Designing a minibinder against the transcriptional regulator SlyA, one mutation at a time

The target is SlyA from Lachnospiraceae, a transcriptional regulator of the MarR family of DNA-binding proteins; the chain shown may be a single domain of it.

Target sequence: MQDTNNQNAPLELGRLIHILSCKMKCQNDCYTILEDSDLTPVQQQLLKFILLESAHKPIFQRDIEEAFQIRRSTVTGIIKLIEQKGYITRTSVESDARLKQLVPTEKAEALRPRIVEHIKKCEAALSAGIPDDKLHVCREVLCQMLDNLAASKCNCTDNKKEA

The site mixes greasy and charged surface. Helices supply Pro41, Val42, Phe68, Ile78 and Leu81, along with the basic residues Lys25, Lys80 and Lys85. Loops add Thr40, Ile70 and Arg71. The binder is a 91-residue minibinder that meets this surface with two helices, a strand and nearby loops.

Starting binder: GKPLSQEEAMRVADRAEEIIDEVARENGYPPPGYESYQLIDFEYDPENGYVAVEPRKPEYEPLAREIAERIEEELDVVVEREGSKYVVWSN

Predicted structure:
């Protein structure tokens, strides 16, 4: 019996998460939701977030800033483009005029079935051959990891270096 | 410089968003998408005819400059540096 592989150590969790993220993005089916849309891919990603999260709670610009780690001014610019194309409205909250709730329009709601179907395709590919009980545990663990990073004041600045 | 019209600003902003992603990818940065805005800040204010890009860190200055040059060439606009920002003006 020959052992020529001395690299049997499991990959670090951070490295696994990074590799998964890259592979998901390289598969266009997971990144580009709508091929013939007047929305750019980033606009589609933000609209998807707004559509799905609005079903559970009011969504504000700061929710996008936190979820995507993008500066407020940039989020505002992209949101204005989405609004001008008729997919969302920005509504002031009476208790604080500085708060702008992002509300999907009927035009955006019409896209929901296609967005949901796209998500189902991507989730099915990711979870293929994995039992539901393991997927449940996996989600719990990943959520705990997210909580751990929030408590440690995660600095998500881009550390990519030129070679 | 001469501010962009509201219609110009929207077209410029929409295309600039794509250019940011394209140039970042050409320069070997992570896969395209919202992560491009972790390198480059983007501003869009159509009421004032204002579109701008800015490197988020000094190390991204060459990337911001290439983006600004591409915007100027492709969209027939004038892009001028104002501090750390590349501001787009009507030609």
């Amino acid at each position: 019996m020959q052992d020529t592989n001395n690299q049997n150590a499991p990959l670090e969790l951070g490295r696994l998460i990074h590799i998964l993220s890259c592979k998901m993005k390289c598969q266009n089916d997971c990144y580009t939701i709508l091929e013939d849309s007047d929305l750019t891919p980033v606009q589609q990603q933000l609209l998807k977030f707004i559509l799905l999260e609005s079903a559970h709670k009011p969504i504000f610009q700061r929710d996008i800033e936190e979820a995507f780690q993008i500066r407020r001014s940039t989020v505002t610019g992209i949101i204005k483009l989405i609004e001008q194309k008729g997919y969302i409205t920005r509504t002031s909250v009476e208790s604080d005029a500085r708060l702008k709730q992002l509300v999907p329009t009927e035009k955006a709601e019409a896209l929901r079935p296609r967005i949901v179907e796209h998500i189902k395709k991507c989730e099915a590919a990711l979870s293929a051959g994995i039992p539901d009980d393991k997927l449940h545990v996996c989600r719990e663990v990943l959520c705990q990891m997210l909580d751990n990073l929030a408590a440690s004041k995660c600095n998500c600045t881009d550390n990519k270096k030129e070679a | 410089g001469k501010p962009l019209s509201q219609e110009e600003a929207m077209r410029v902003a929409d295309r600039a968003e794509e250019i940011i992603d394209e140039v970042a990818r050409e320069n070997g940065y992570p896969p395209p998408g919202y992560e491009s805005y972790q390198l480059i800040d983007f501003e869009y204010d159509p009421e004032n005819g204002y579109v701008a890009v800015e490197p988020r860190k000094p190390e991204y200055e060459p990337l911001a400059r290439e983006i600004a040059e591409r915007i100027e060439e492709e969209l027939d606009v004038v892009v001028e540096r104002e501090g750390s920002k590349y501001v787009v003006w009507s030609n």

Every structure here, and every verdict on binding, is computed, not measured. Each candidate is compared with the reference, the best design so far, and replaces it only by scoring above it.

1. What happens when tyrosine takes the place of Asp41 and leucine the place of Glu43, both on the binder's first strand? In the reference, Asp41 forms a salt bridge with target Arg71, while Glu43 only grazes Ser73. The candidate scores far below the reference, which stays. The model no longer places the binder dependably, so there are no new contacts to read. A likely reason is that two negative charges vanish near a positive arginine.

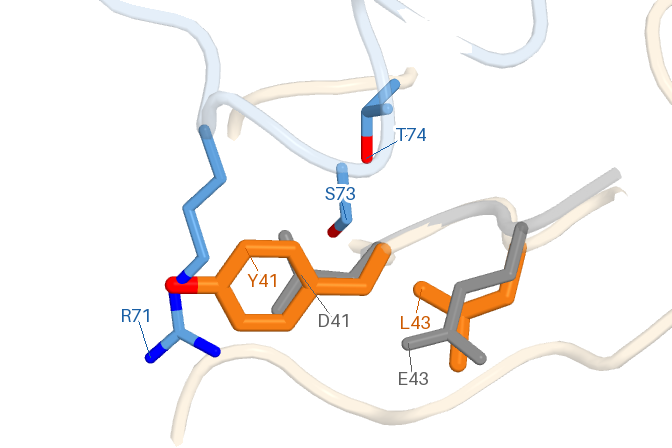
Tyrosine in place of Asp41 and leucine in place of Glu43, laid onto the earlier pose, with the old side chains gray, the new ones orange, and target Arg71, Ser73 and Thr74 blue. In every panel, a dashed line is a polar contact in that particular model; the description keeps to bonds found in a majority of the models.

2. Tyr44, also on the first strand, lies over target Gly77, Lys80 and Leu81 and hydrogen-bonds to Gln84. Does phenylalanine in place of Tyr44, the same ring without the hydroxyl, do as well? It scores below the reference, which is kept. The ring still covers Gly77, Lys80 and Leu81, and the binder's Met10 now reaches Leu81, but contact with Gln84 is gone. The missing hydroxyl probably accounts for the drop.

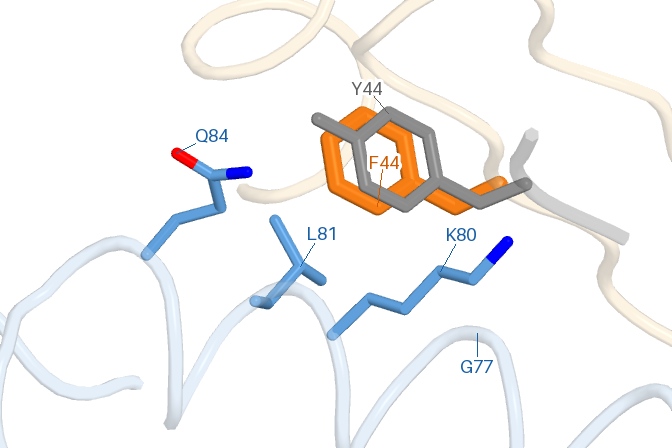
Phenylalanine in place of Tyr44, with target Gly77, Lys80, Leu81 and Gln84.

3. On helix 2, Glu35 pairs with target Lys25; in a loop, Pro46 just brushes Lys80 and Gln84. Could aspartate in place of Glu35, together with valine in place of Pro46, hold the binder equally well? This candidate falls far below the reference, and no trustworthy placement survives. Aspartate keeps the charge but is shorter, so it may not reach Lys25 as well, though the paired mutation leaves this unproven. The reference stands.

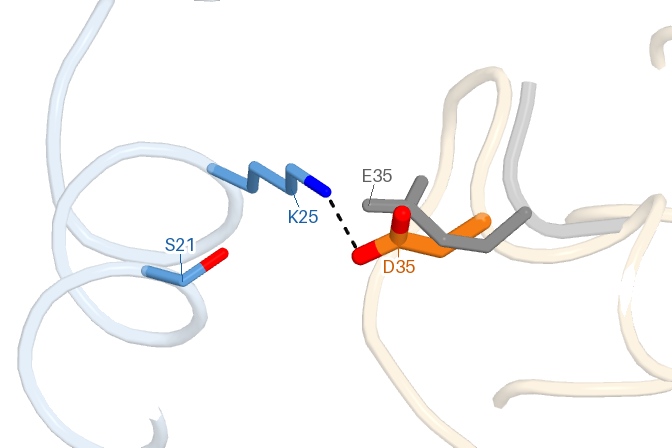
Aspartate in place of Glu35, with target Ser21 and Lys25.

4. Suppose tryptophan replaces Pro32, a loop residue that grazes target Tyr31, and glutamate replaces Asp41, the partner of Arg71. Is a larger ring plus a longer acid an advantage? The candidate scores about level with the reference, so it is not carried forward. Trp32 now lies against Tyr31, Glu41 keeps the salt bridge and adds a hydrogen bond to Ser73, and the binder's Asp21 hydrogen-bonds to Tyr31. An acid of either length seems to suit Arg71, yet the extra contacts bring no predicted gain.

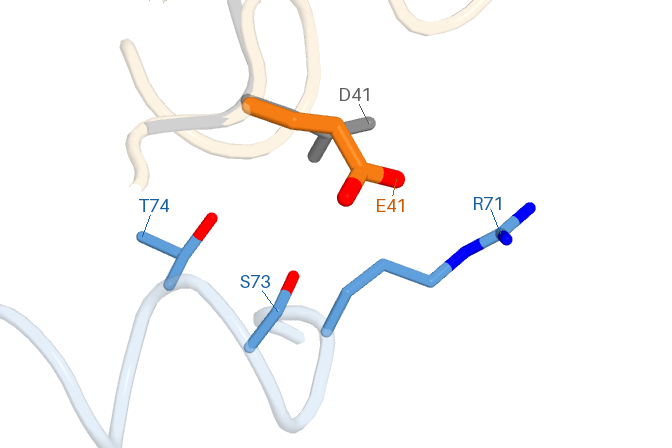
Glutamate in place of Asp41, with target Arg71, Ser73 and Thr74.

5. Ala13 on helix 1 sits against target Leu81, and Glu47, in a loop, has no lasting contact. What do valine in place of Ala13 and alanine in place of Glu47 do? The pair scores far below the reference, which remains, and the binder loses its reliable placement. Valine is bulkier than alanine and may crowd the helix against Leu81, but the two mutations were not separated.

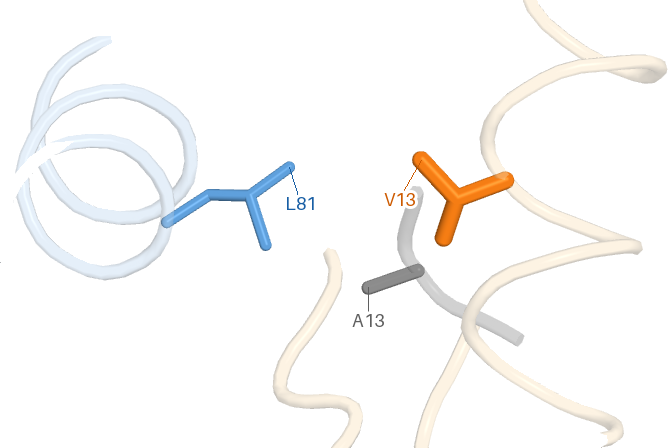
Valine in place of Ala13, with target Leu81.

6. Glu17 on helix 1 hydrogen-bonds to target Thr40 and Gln43, and Asp41 still pairs with Arg71. Will lysine in place of Glu17 and proline in place of Asp41 be tolerated? The result is far below the reference, again without a pose to trust, and the reference holds. Losing the negative charge facing Arg71 is a plausible contributor; how much lysine adds cannot be told.

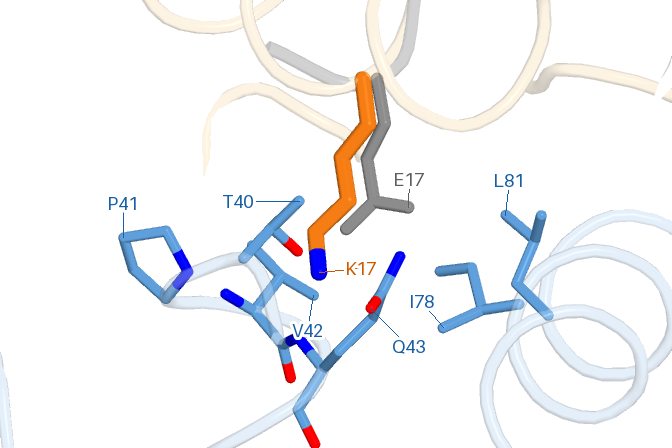
Lysine in place of Glu17, laid onto the earlier pose, with target Thr40, Pro41, Val42, Gln43, Ile78 and Leu81.

7. Leu4 lies in a loop near the start of the binder and makes no steady contact with the target. Can methionine in place of Leu4 matter at all? The candidate scores above the reference and becomes the new one. Met4 touches nothing either. Elsewhere, Met10 gains Leu81, Asp14 gains Thr40 and Pro31 gains Cys26, while Glu18 lets go of Thr40. These small shifts don't clearly explain the gain.

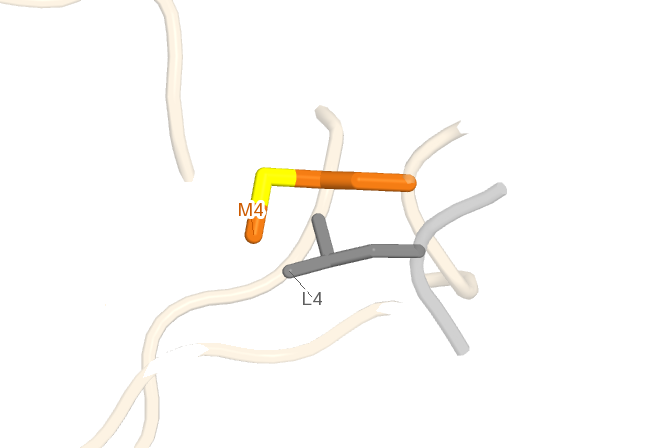
Methionine in place of Leu4, with no target residue close enough to be drawn.

8. Asp21 on helix 1 barely meets target Val42, and Pro31, in a loop, rests on Cys22 and Cys26. What follows from leucine in place of Asp21 and threonine in place of Pro31? This pair scores above the reference and is carried forward. Leu21 now covers Pro41 and Val42, whereas Thr31 has no steady contact. Asn27, Tyr29 and Pro30 newly reach the target's tail at Lys161 and Glu162, and Met10 leaves Leu81. A nonpolar side chain probably suits Pro41 and Val42 better than a charged one, though the gain belongs to the pair.

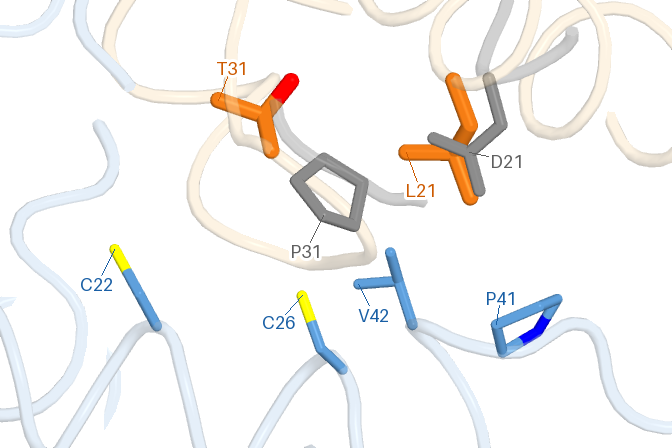
Leucine in place of Asp21 and threonine in place of Pro31, with target Cys22, Cys26, Pro41 and Val42.

9. Tyr34 on helix 2 lies against target Tyr31, Phe68 and Ile70, and its backbone hydrogen-bonds to Gln45. Is glutamine in place of Tyr34 an acceptable polar substitute? It scores far below the reference, which stays. Gln34 keeps only Phe68; Glu17 no longer rests on Gln43, and some of the tail contacts disappear. Glutamine likely gives up the aromatic surface without bringing a charge in return.

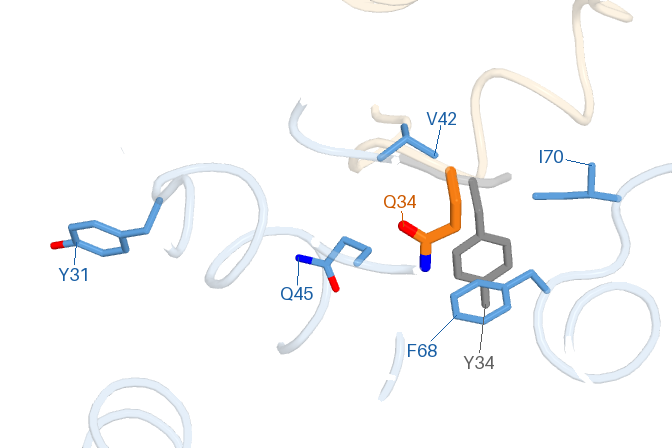
Glutamine in place of Tyr34, with target Tyr31, Val42, Gln45, Phe68 and Ile70.

10. Tyr29, in a loop, touches tail residues Lys160 and Lys161, while Tyr44 covers Gly77, Lys80 and Leu81 and bonds to Gln84. How do threonine in place of Tyr29 and histidine in place of Tyr44 fare together? They score far below the reference, so neither is kept. Thr29 touches nothing steadily. His44 hydrogen-bonds to the backbone of Gly77 and rests on Gly77, Ile78 and Leu81, but loses Lys80 and Gln84. Histidine's smaller ring may cover this patch less fully, though the tyrosine lost at 29 could also count.

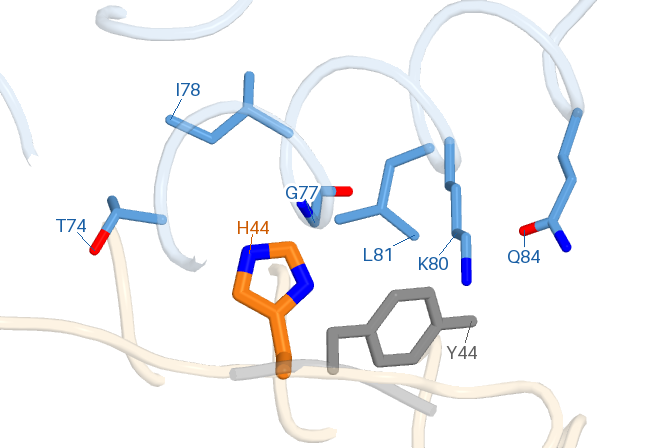
Histidine in place of Tyr44, with target Thr74, Gly77, Ile78, Lys80, Leu81 and Gln84.

11. Glu18 on helix 1 has only light contact with target Thr40. Does aspartate in place of Glu18, a shorter acid, change anything? The candidate scores about level, and the reference is retained. Asp18 grazes Thr40 and Pro41, while the contacts to Lys161 and Glu162 vanish. A side chain that touches so little, and keeps its charge, probably has little to lose.

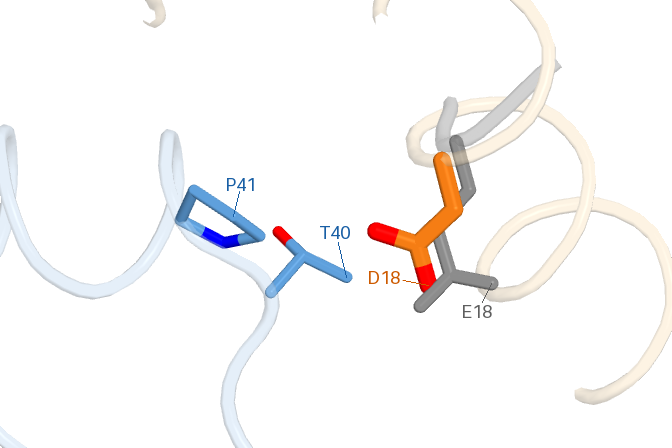
Aspartate in place of Glu18, with target Thr40 and Pro41.

12. Phe42 on the first strand hydrogen-bonds through its backbone to target Thr74 and sets its ring against Leu81. Would histidine in place of Phe42, a more polar ring, cost anything? It comes out level with the reference, which is not replaced. A backbone hydrogen bond to Thr74 persists, but His42 leaves Leu81. Met10 reaches Leu81 instead, Asp41 bonds to Thr74, and the tail contacts go. The new contacts may offset the lost ones.

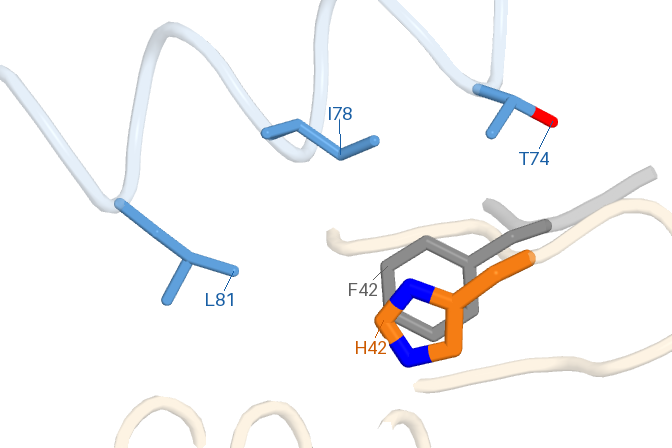
Histidine in place of Phe42, with target Thr74, Ile78 and Leu81.

13. Glu17 still hydrogen-bonds to Thr40 and Gln43, and Leu39 on helix 2 has no steady target contact. Is it wise to put leucine in place of Glu17 and isoleucine in place of Leu39? The pair scores above the reference and becomes the new one. Leu17 gives up the hydrogen bonds and settles on Val42 and Ile78; Ile39 remains without contact. Phe42 gains Thr74, while Leu21 loses Val42, Tyr37 loses Thr74 and Pro30 loses Glu162. Greasy contact with Val42 and Ile78 probably outweighs the lost polar bonds, although Ile39 may contribute.

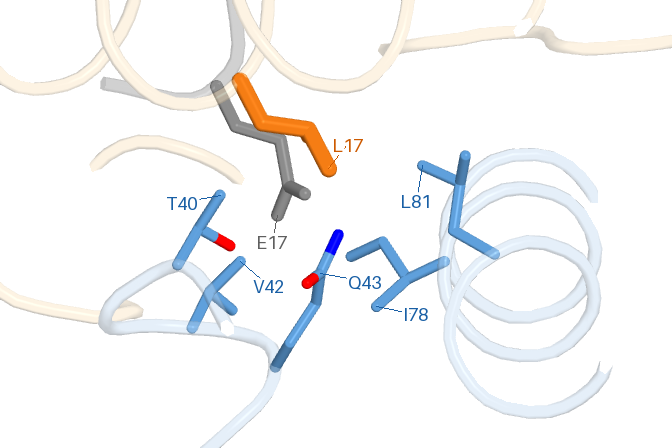
Leucine in place of Glu17, with target Thr40, Val42, Gln43, Ile78 and Leu81.

14. Asp14 on helix 1 hydrogen-bonds to target Gln43 and pairs with Lys85; Glu43 on the strand brushes Ser73. Can large aromatics serve here, with tryptophan in place of Asp14 and tyrosine in place of Glu43? The candidate lands far below the reference, with no dependable placement, and the reference is unchanged. Tryptophan cannot supply the charge that faces Lys85, a likely part of the problem.

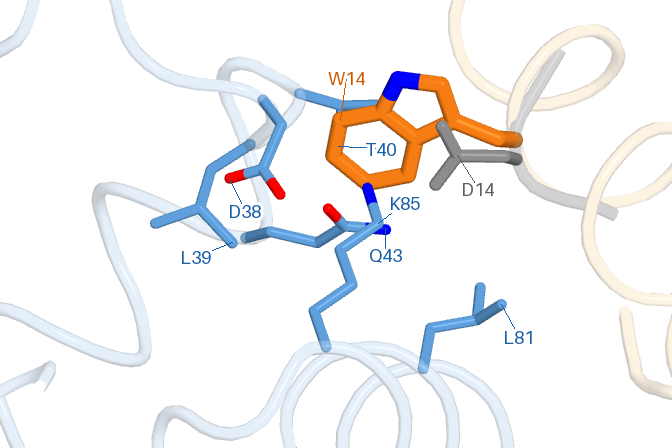
Tryptophan in place of Asp14, laid onto the earlier pose, with target Asp38, Leu39, Thr40, Gln43, Leu81 and Lys85.

15. Tyr34 now rests on Gln45, Phe68 and Ile70, and Phe42 on Thr74, Gly77 and Leu81. What if glutamate replaces Tyr34 and methionine replaces Phe42? The score is about level, so the reference stays. Glu34 forms a salt bridge with Lys25 and touches Tyr31 and Phe68, losing Gln45 and Ile70. Met42 keeps a backbone hydrogen bond to Thr74 but not the packing, and Pro32 gains Cys22. The new charge pair with Lys25 may repay the lost ring, something neutral glutamine could not do.

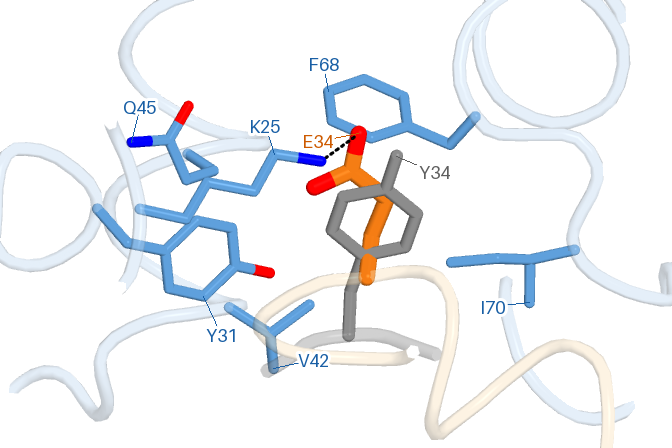
Glutamate in place of Tyr34, with target Lys25, Tyr31, Val42, Gln45, Phe68 and Ile70.

16. Leu17 covers Val42 and Ile78, and Asp41 pairs with Arg71. Do valine in place of Leu17 and tyrosine in place of Asp41 upset this? The candidate scores about level and is not adopted. Val17 touches Thr40 instead, and Tyr41 lies on Arg71 without a salt bridge. Glu43 now pairs with Arg71, Tyr37 and Phe42 reach Ile78, and Met10 loses Lys85. Glu43 probably stands in for the missing acid.

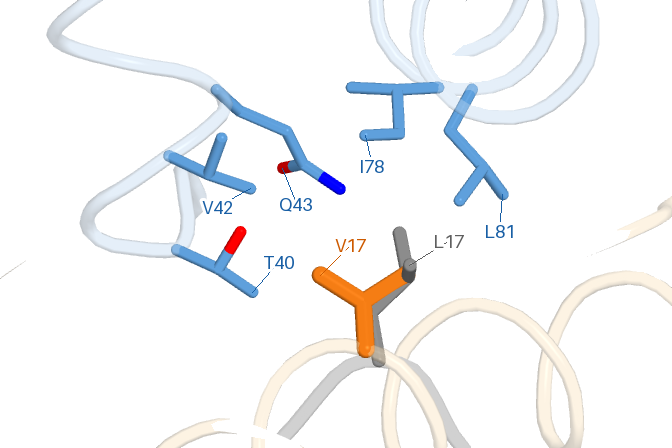
Valine in place of Leu17, with target Thr40, Val42, Gln43, Ile78 and Leu81.

17. Glu54 on the second strand also forms a salt bridge with Arg71. How does phenylalanine in place of Glu54 do, alongside valine in place of Leu17? It scores below the reference, which is kept. Phe54 has no steady contact, and Val17 only skims Thr40, Val42 and Leu81. Tyr37 gains Thr74 and Ile78, while Met10 loses Lys85. The lost charge pair with Arg71 is a reasonable suspect, but the weaker contact at 17 may share the blame.

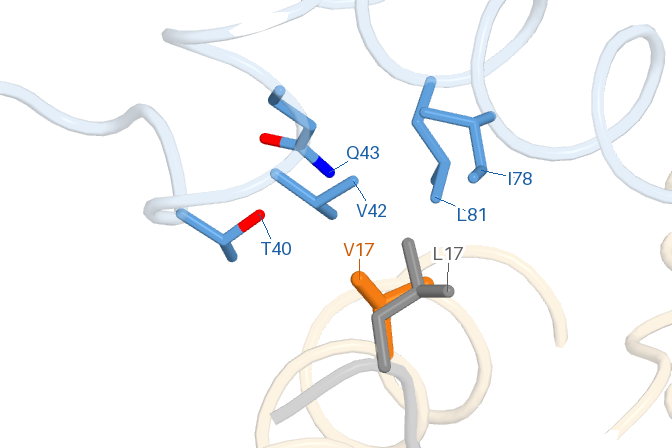
Valine in place of Leu17 in the candidate that also changes Glu54, with target Thr40, Val42, Gln43, Ile78 and Leu81.

The best design is therefore the reference left standing, with Met4, Leu17, Leu21, Thr31 and Ile39. It scores far above the starting binder, and its interface is predicted with confidence.

Final binder: GKPMSQEEAMRVADRALEIILEVARENGYPTPGYESYQIIDFEYDPENGYVAVEPRKPEYEPLAREIAERIEEELDVVVEREGSKYVVWSN

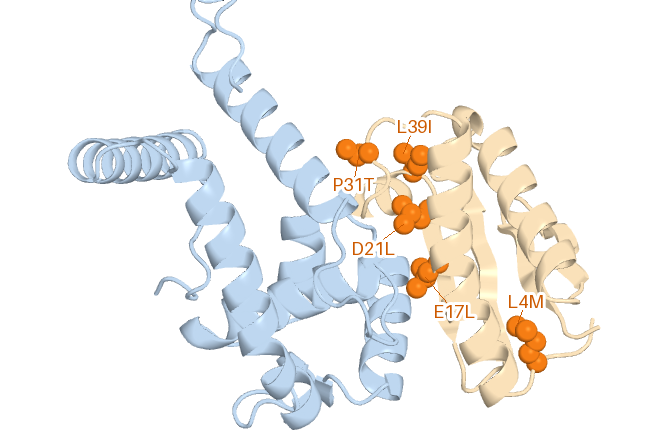
The whole final complex, with the target pale blue, the binder pale orange, and the side chains that differ from the start shown as orange spheres.

What does this target want from a binder? The predictions favor negative charge facing its basic residues. Near Arg71, position 41 suits aspartate or glutamate; tyrosine there holds level only in the candidate where Glu43 takes over the pairing. Glu54 appears useful too. Asp14 faces Lys85 and Glu35 faces Lys25, and replacing either, always with a partner mutation, goes badly.

Helix 1 should offer nonpolar side chains to Pro41, Val42 and Ile78: leucine at 17 and 21, though each arrived in a pair. Valine at 17 brings no gain. Position 13 is best left as small alanine, with the same caution.

Tyrosine is the clearest need at 44, where losing the hydroxyl alone lowers the score. At 34, tyrosine serves well, glutamine poorly, and glutamate may substitute by reaching Lys25. Positions 18 and 42 look more forgiving. Contacts with the target's tail come and go without a matching change in score, so they are a weak guide, and the gain from Met4 remains unexplained.

Avoid, above all, stripping acids from around Arg71 or trading Tyr44 for a ring that cannot reach Gln84.